User: A tyrosine on a strand, with leucines and an arginine-bearing loop nearby, marks this site on Streptococcus PduH. How does my nanobody meet it?

Target: MTIQLSNKPKIIFYIPKDSETTVFDQVGFGIEEEGIPFEYIQAESVEDVVLTAHRASHESSLLVGIAANKHDIVLHYRNLPKEKYVYRIKQYDGVGNRELRLLGTNAARLVKGVPFNTSSIFDVTF

Starting nanobody: QVQLQESGGGLVQAGGSLRLSCAASGSISSFNTVGWYRQAPGKQREFVAISRGAINFYAGSVKGRFTISRDNAKNTVYLQMNSLEPEDTAVYYCNVMNLYDNYWGQGTQVTVSA

The two are predicted to dock like this:
Amino acid sequence: MTIQLSNKPKIIFYIPKDSETTVFDQVGFGIEEEGIPFEYIQAESVEDVVLTAHRASHESSLLVGIAANKHDIVLHYRNLPKEKYVYRIKQYDGVGNRELRLLGTNAARLVKGVPFNTSSIFDVTF
Amino acid sequence: QVQLQESGGGLVQAGGSLRLSCAASGSISSFNTVGWYRQAPGKQREFVAISRGAINFYAGSVKGRFTISRDNAKNTVYLQMNSLEPEDTAVYYCNVMNLYDNYWGQGTQVTVSA
């Protein structure tokens, strides 16, 4: 039972089961401020955060997925190869609220197809 | 139903340029995502460029050399290929898609000689 979620369309955001969603509030605020809905999914393990974000993008009817492990957050897009994520924030516990919010903003902008707001803290593969 | 036809391929020397065109039989304005893929002999089809609205993605091997674009008024998708290398030799396919539909062209051969 993994092909489709009940509350589509939404961005899918995988987080570790033992994480409080409030850790990721700024990312969520960024998404919602752009008018795009999202849903957290708590996973038992997020060992490969890039692969998990890609899986989230396949589960999302909006084609955009986010995943976090204990250290990093990854934004991904269904139509990219598994290893070619859009943006990664490494060590997000050391990153300010503005940058976390901006990642969410860019997730929603990817849904809309409008230009990203860039930041030097985003690691890229493109 | 939309039919896509690529053109502009051919034989070119390394360092040269080609512009591929992909003509659609109908309107492409409803397709949020357009793309180019390629397949070399004996290999899987691989991503070259994807455009979603104002956002463009490129394979690392072509970034800085290739540019995807579209002209909705002409129902055409383009790939400008500069500084071509022998490793770019492949059949190139265009693609248009939205949430519901995914259409592919027939392919055009690009051959880059050393």

Advisor: Every structure and outcome here is computed, and none is measured. Numbering runs sequentially along each chain, without an antibody scheme.

That tyrosine is the target's Tyr77, touched by the binder's Thr33, Arg52 and Phe57. CDR2 supplies most of the interface, reaching from the target's Asn79 loop to the helix carrying Leu110 and the loop beyond it. Each design is compared with the baseline, the best sequence so far.

User: What does I50N do in CDR2?

Advisor: It is predicted to destabilize the complex. Ile50 rests against the target's Asn79, and with asparagine there is no reliable binding pose. The position may need a nonpolar surface despite its polar neighbor.

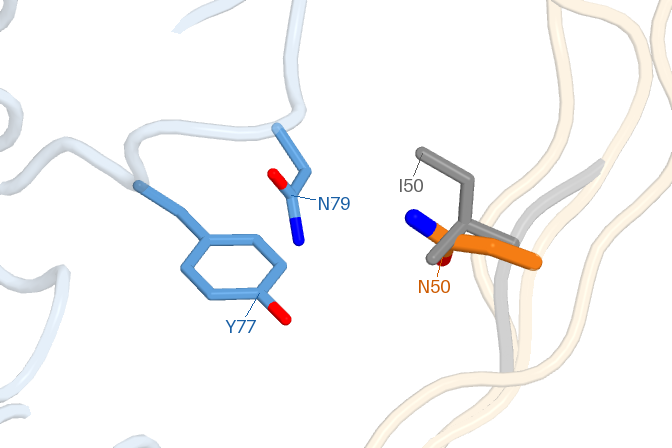
I50N overlaid on the earlier pose near target Tyr77 and Asn79, with the old side chain gray, the new one orange and target residues blue. Throughout, dashed lines are the polar contacts of just the one model drawn; only those that persist from model to model count as bonds in the text.

User: And I55M, further along CDR2?

Advisor: That design scores below the baseline. Ile55 nestles against the target's Leu110, Gly113, Val114 and Phe116, while the mutant cannot be placed with confidence. Methionine is also hydrophobic, so shape probably matters here.

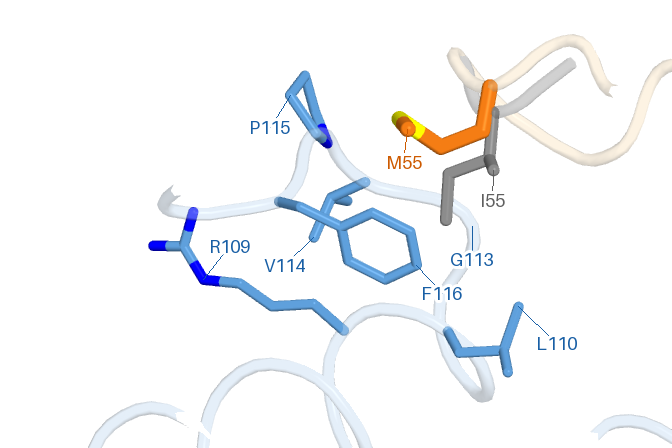
I55M overlaid on the earlier pose, with target Leu110, Gly113, Val114 and Phe116.

User: What about its neighbor, with A54K?

Advisor: It is predicted to bind more tightly, and becomes the baseline. Like alanine, lysine forms a backbone-to-backbone hydrogen bond with the target's Gly113 and touches its Pro115. Elsewhere, the binder's Thr33, Ile50 and Phe57 gain contact with the target's Asn79, Leu80 and Phe116, respectively, while Phe57 leaves Tyr77. A small resettling may account for the gain, since the local contacts do not.

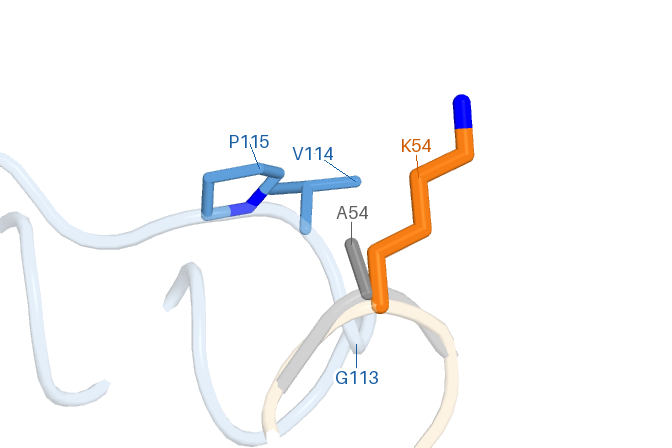
A54K beside target Gly113, Val114 and Pro115.

User: How does I50F fare on that baseline?

Advisor: It scores far below it. Ile50 now lies against the target's Tyr77, Asn79 and Leu80, and phenylalanine leaves no dependable pose. Together with I50N, this suggests a space suited to a medium-sized aliphatic side chain.

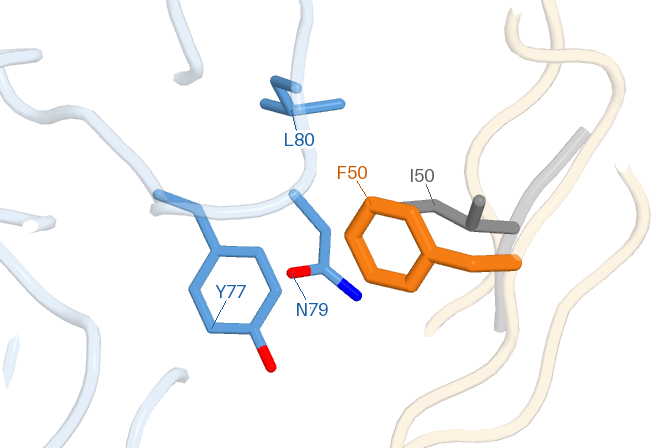
I50F among target Tyr77, Asn79 and Leu80.

User: What happens with M97E in CDR3?

Advisor: It is predicted to stabilize the complex greatly. Methionine only leans on the target's Asn79, whereas glutamate hydrogen-bonds to it and forms a salt bridge with the adjacent Arg78. That pairing apparently outweighs the loss of binder Thr33's contacts with target Tyr77 and Asn79, and of binder Ile50's with target Leu80. The binder's Phe57 also returns to Tyr77. The baseline is now A54K+M97E.

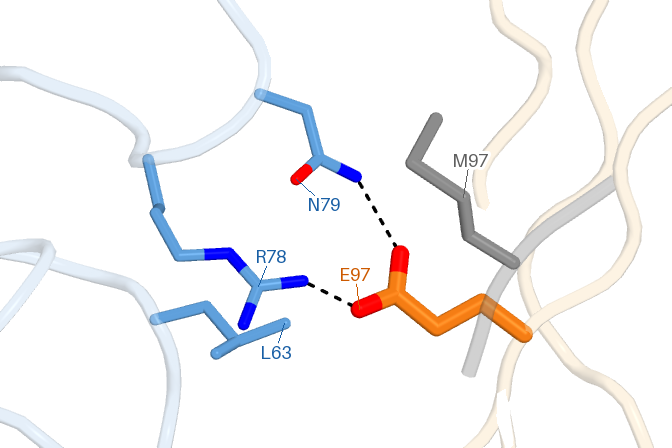
M97E with target Leu63, Arg78 and Asn79.

User: Suppose the next mutation is K54I?

Advisor: Predicted binding is much weaker. Lys54 holds the backbone bond to the target's Gly113 and touches Pro115, but the isoleucine design has no trustworthy placement. Since alanine and lysine both fit, branching close to the backbone may disturb this part of CDR2.

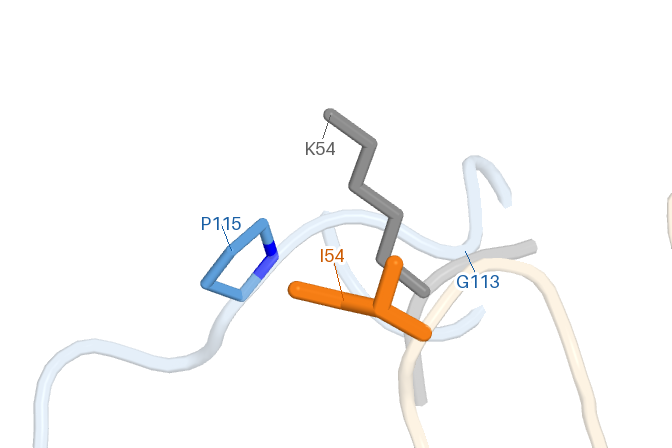
K54I next to target Gly113 and Pro115.

User: What is the effect of I55N?

Advisor: It is predicted to be very harmful, and no convincing pose emerges. Asparagine is close to isoleucine in size, but its amide probably makes a poor partner for the target's nonpolar Leu110, Val114 and Phe116.

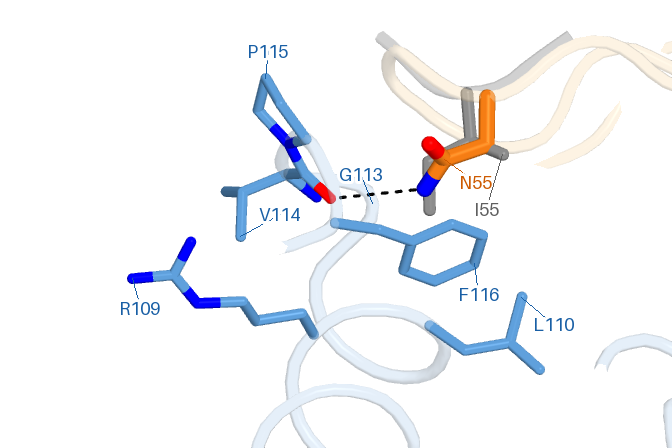
I55N facing target Leu110, Gly113, Val114 and Phe116.

User: And E97W?

Advisor: This design falls far below the baseline. Tryptophan touches and hydrogen-bonds to the target's Asn79, but the salt bridge to Arg78 is gone. The target's Tyr77 also regains its bond to binder Thr33 and loses contact with binder Phe57. With methionine and tryptophan both trailing glutamate, negative charge is the likely advantage.

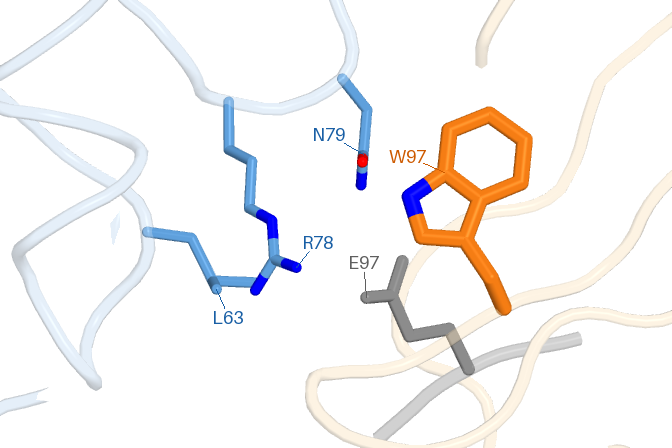
E97W with target Leu63, Arg78 and Asn79.

User: What does Y58L do at the end of CDR2?

Advisor: It is predicted to be harmless, scoring about level with the baseline, and is not carried forward. Either side chain only grazes the target's Phe126, so the ring seems to add little.

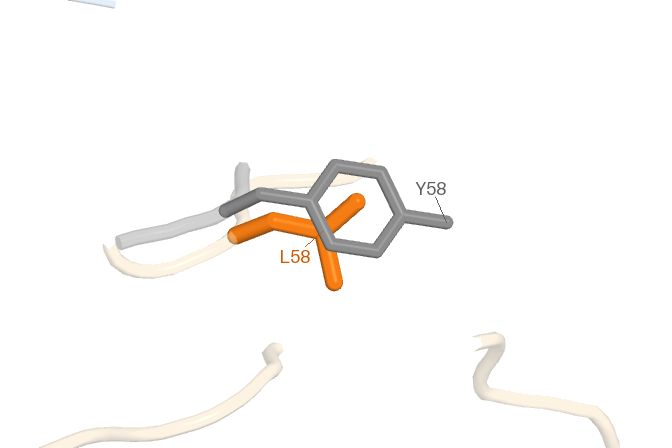
Y58L, with no target residue near enough to draw.

User: How about G53E, also in CDR2?

Advisor: It is predicted to bind more weakly. Glycine hardly reaches the target's Gly113, while glutamate settles against it, so the contacts do not explain the decline. The loop may rely on a backbone conformation that glycine adopts more easily.

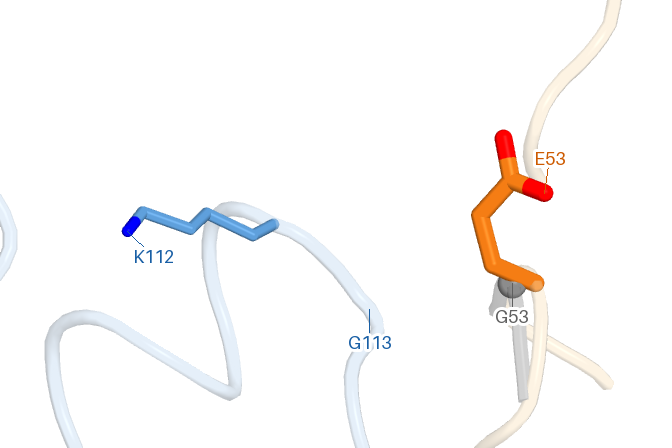
G53E near target Lys112 and Gly113.

User: What comes of F57V?

Advisor: The mutation is predicted to destabilize the complex severely. In CDR2, Phe57 fills a hydrophobic patch formed by the target's Tyr77, Leu80, Val86, Leu110 and Phe126. Valine gives no reliable pose, probably because it is too small to span that surface.

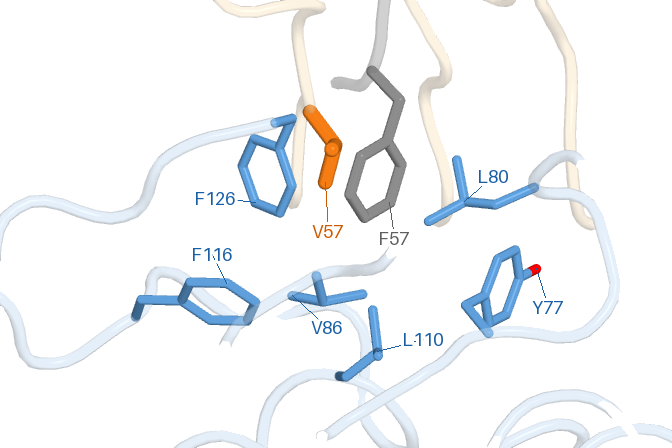
F57V amid target Tyr77, Leu80, Val86, Leu110, Phe116 and Phe126.

User: And F57L?

Advisor: It also scores far below the baseline, with its placement uncertain. Leucine offers more nonpolar bulk than valine, which suggests that the same patch needs the reach and flat face of an aromatic ring.

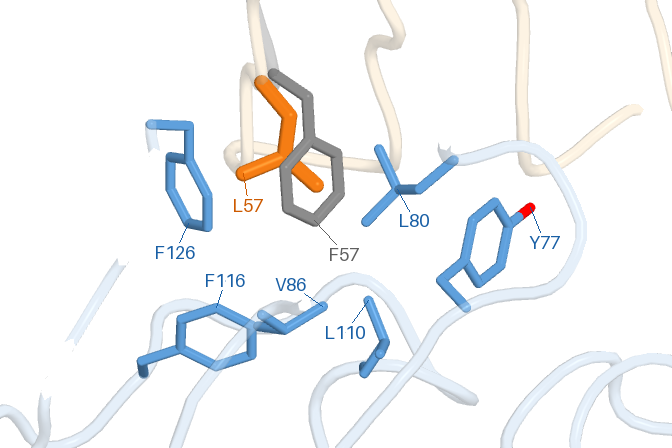
F57L amid target Tyr77, Leu80, Val86, Leu110, Phe116 and Phe126.

User: Where does I55E land?

Advisor: Far below the baseline, and without a credible pose. In isoleucine's place, glutamate would press a charge against the target's Leu110, Val114 and Phe116, presumably shedding water with little in return.

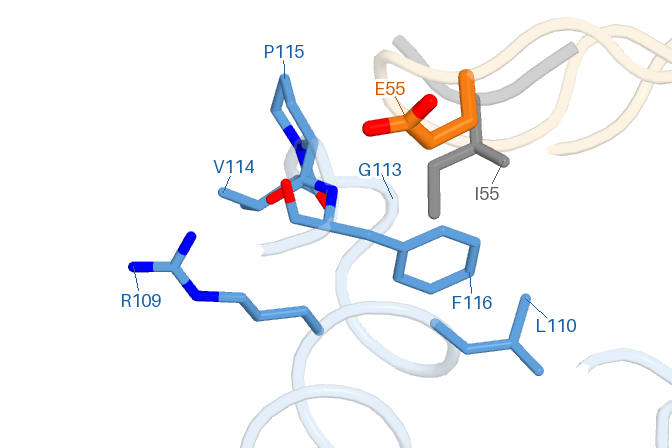
I55E overlaid on the earlier pose, with target Leu110, Gly113, Val114 and Phe116.

User: What about R52Q in the same loop?

Advisor: It is predicted to bind much more weakly. Arg52 lies against the target's Tyr77 and Leu110 and hydrogen-bonds to the backbone of Leu110 and Val111. Glutamine keeps those bonds and adds one to Tyr77, but no longer packs against Leu110.

The binder's Thr33 gains contacts with target Tyr77 and Asn79, while its Lys54 loses target Pro115 and its Glu97 loses the bond to Asn79. Arginine's length may keep the interface aligned, and its charge may suit the backbone carbonyls at the helix end.

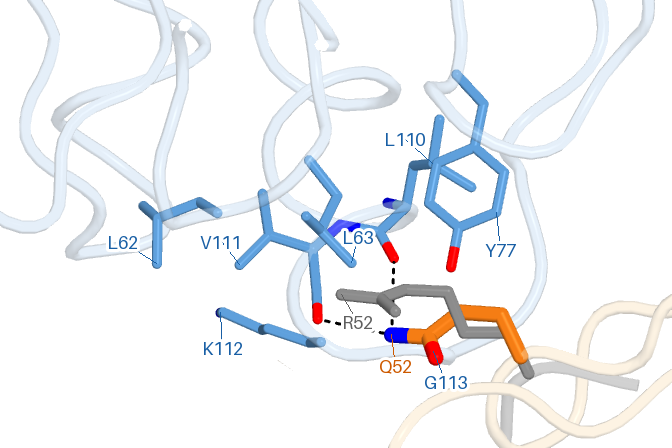
R52Q with target Leu62, Tyr77, Leu110 and Val111.

User: How does I55Y compare?

Advisor: It is predicted to be strongly harmful. The snug contact of Ile55 with the target's Leu110 and the following loop gives way to an unresolved pose. Tyrosine is plausibly too bulky for that space.

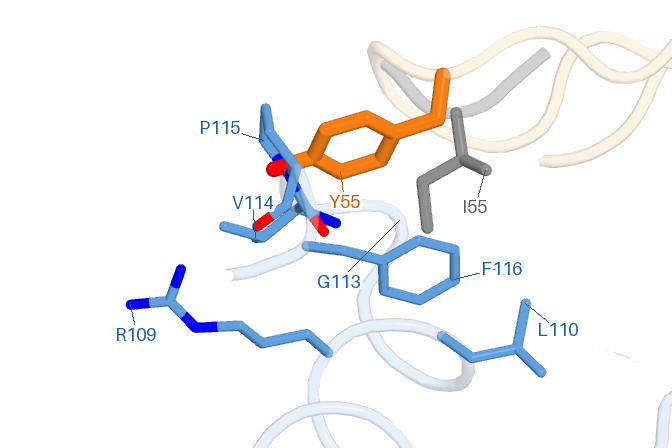
I55Y overlaid on the earlier pose, with target Leu110, Gly113, Val114 and Phe116.

User: And I55V?

Advisor: It scores below the baseline. Valine still touches the target's Gly113, Val114 and Phe116 but no longer reaches Leu110. Its branched shape seems to preserve the fit, while isoleucine's extra carbon completes it.

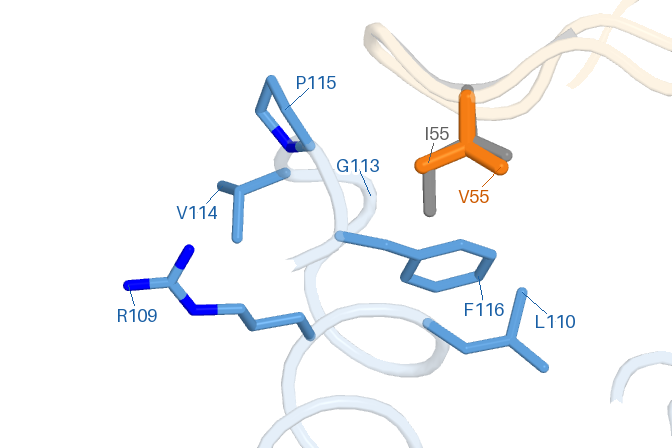
I55V facing target Leu110, Gly113, Val114 and Phe116.

User: What does N56L do next door?

Advisor: It is predicted to be helpful and joins the baseline. Neither residue makes lasting contact with the target, but the binder's Arg52 gains a hydrogen bond to the backbone of target Leu62. The benefit may be indirect, through the conformation of CDR2.

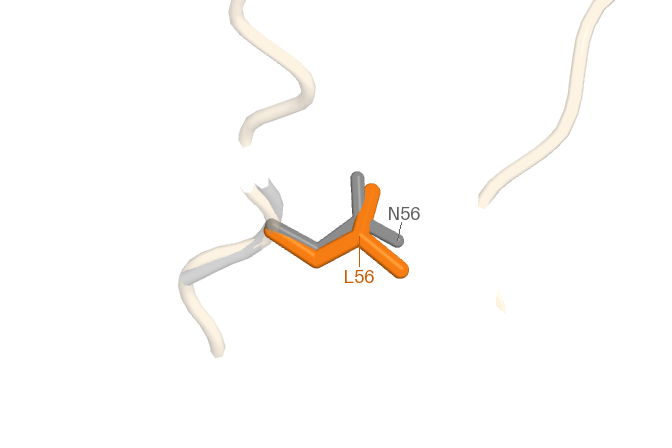
N56L, with no target residue near enough to draw.

User: And N102Y in CDR3?

Advisor: It is predicted to be neutral, so the baseline stands. Asparagine just brushes the target's Arg78, and tyrosine finds no consistent partner, suggesting a peripheral position.

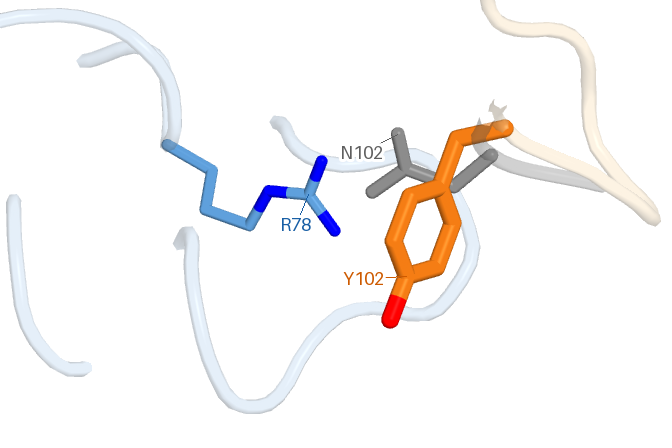
N102Y near target Arg78.

User: Which design is best overall?

Advisor: A54K+N56L+M97E, which scores far above the starting nanobody and has a confidently predicted interface.

Final sequence: QVQLQESGGGLVQAGGSLRLSCAASGSISSFNTVGWYRQAPGKQREFVAISRGKILFYAGSVKGRFTISRDNAKNTVYLQMNSLEPEDTAVYYCNVENLYDNYWGQGTQVTVSA

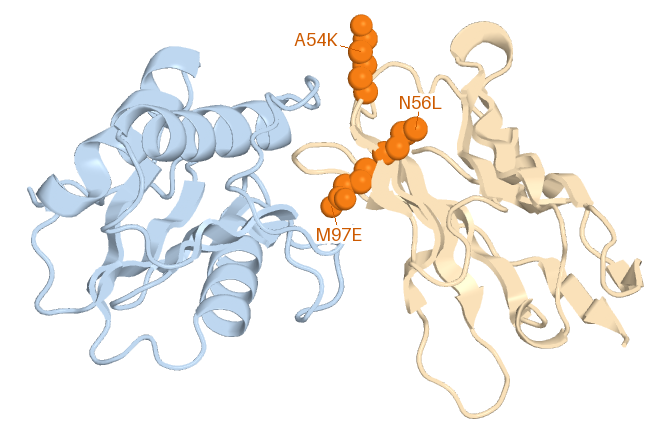
The final complex, with the target pale blue, the binder pale orange and the side chains changed by A54K+N56L+M97E as orange spheres.

User: What does this target want from a binder?

Advisor: The predictions favor a closely fitted hydrophobic CDR2. That means aromatic Phe57 on the patch around the target's Tyr77 and Leu80, Ile55 between its Leu110 and Phe116, and Ile50 against its Asn79. The binder's framework Phe47 adds contact with target Leu80, Pro81 and Phe126, though no mutation tests it.

They also favor two charged anchors: Arg52 bonding to the backbone at the target's helix end, and Glu97 pairing with target Arg78 and Asn79. Within CDR2, they prefer Gly53, Lys54 and Leu56, possibly for their effect on loop shape. Binder positions 58 and 102 tolerate the substitutions tried.

The predictions argue against shrinking Phe57, changing the size, shape or polarity of either isoleucine, removing either anchor's charge, or placing glutamate at binder position 53 or isoleucine at 54.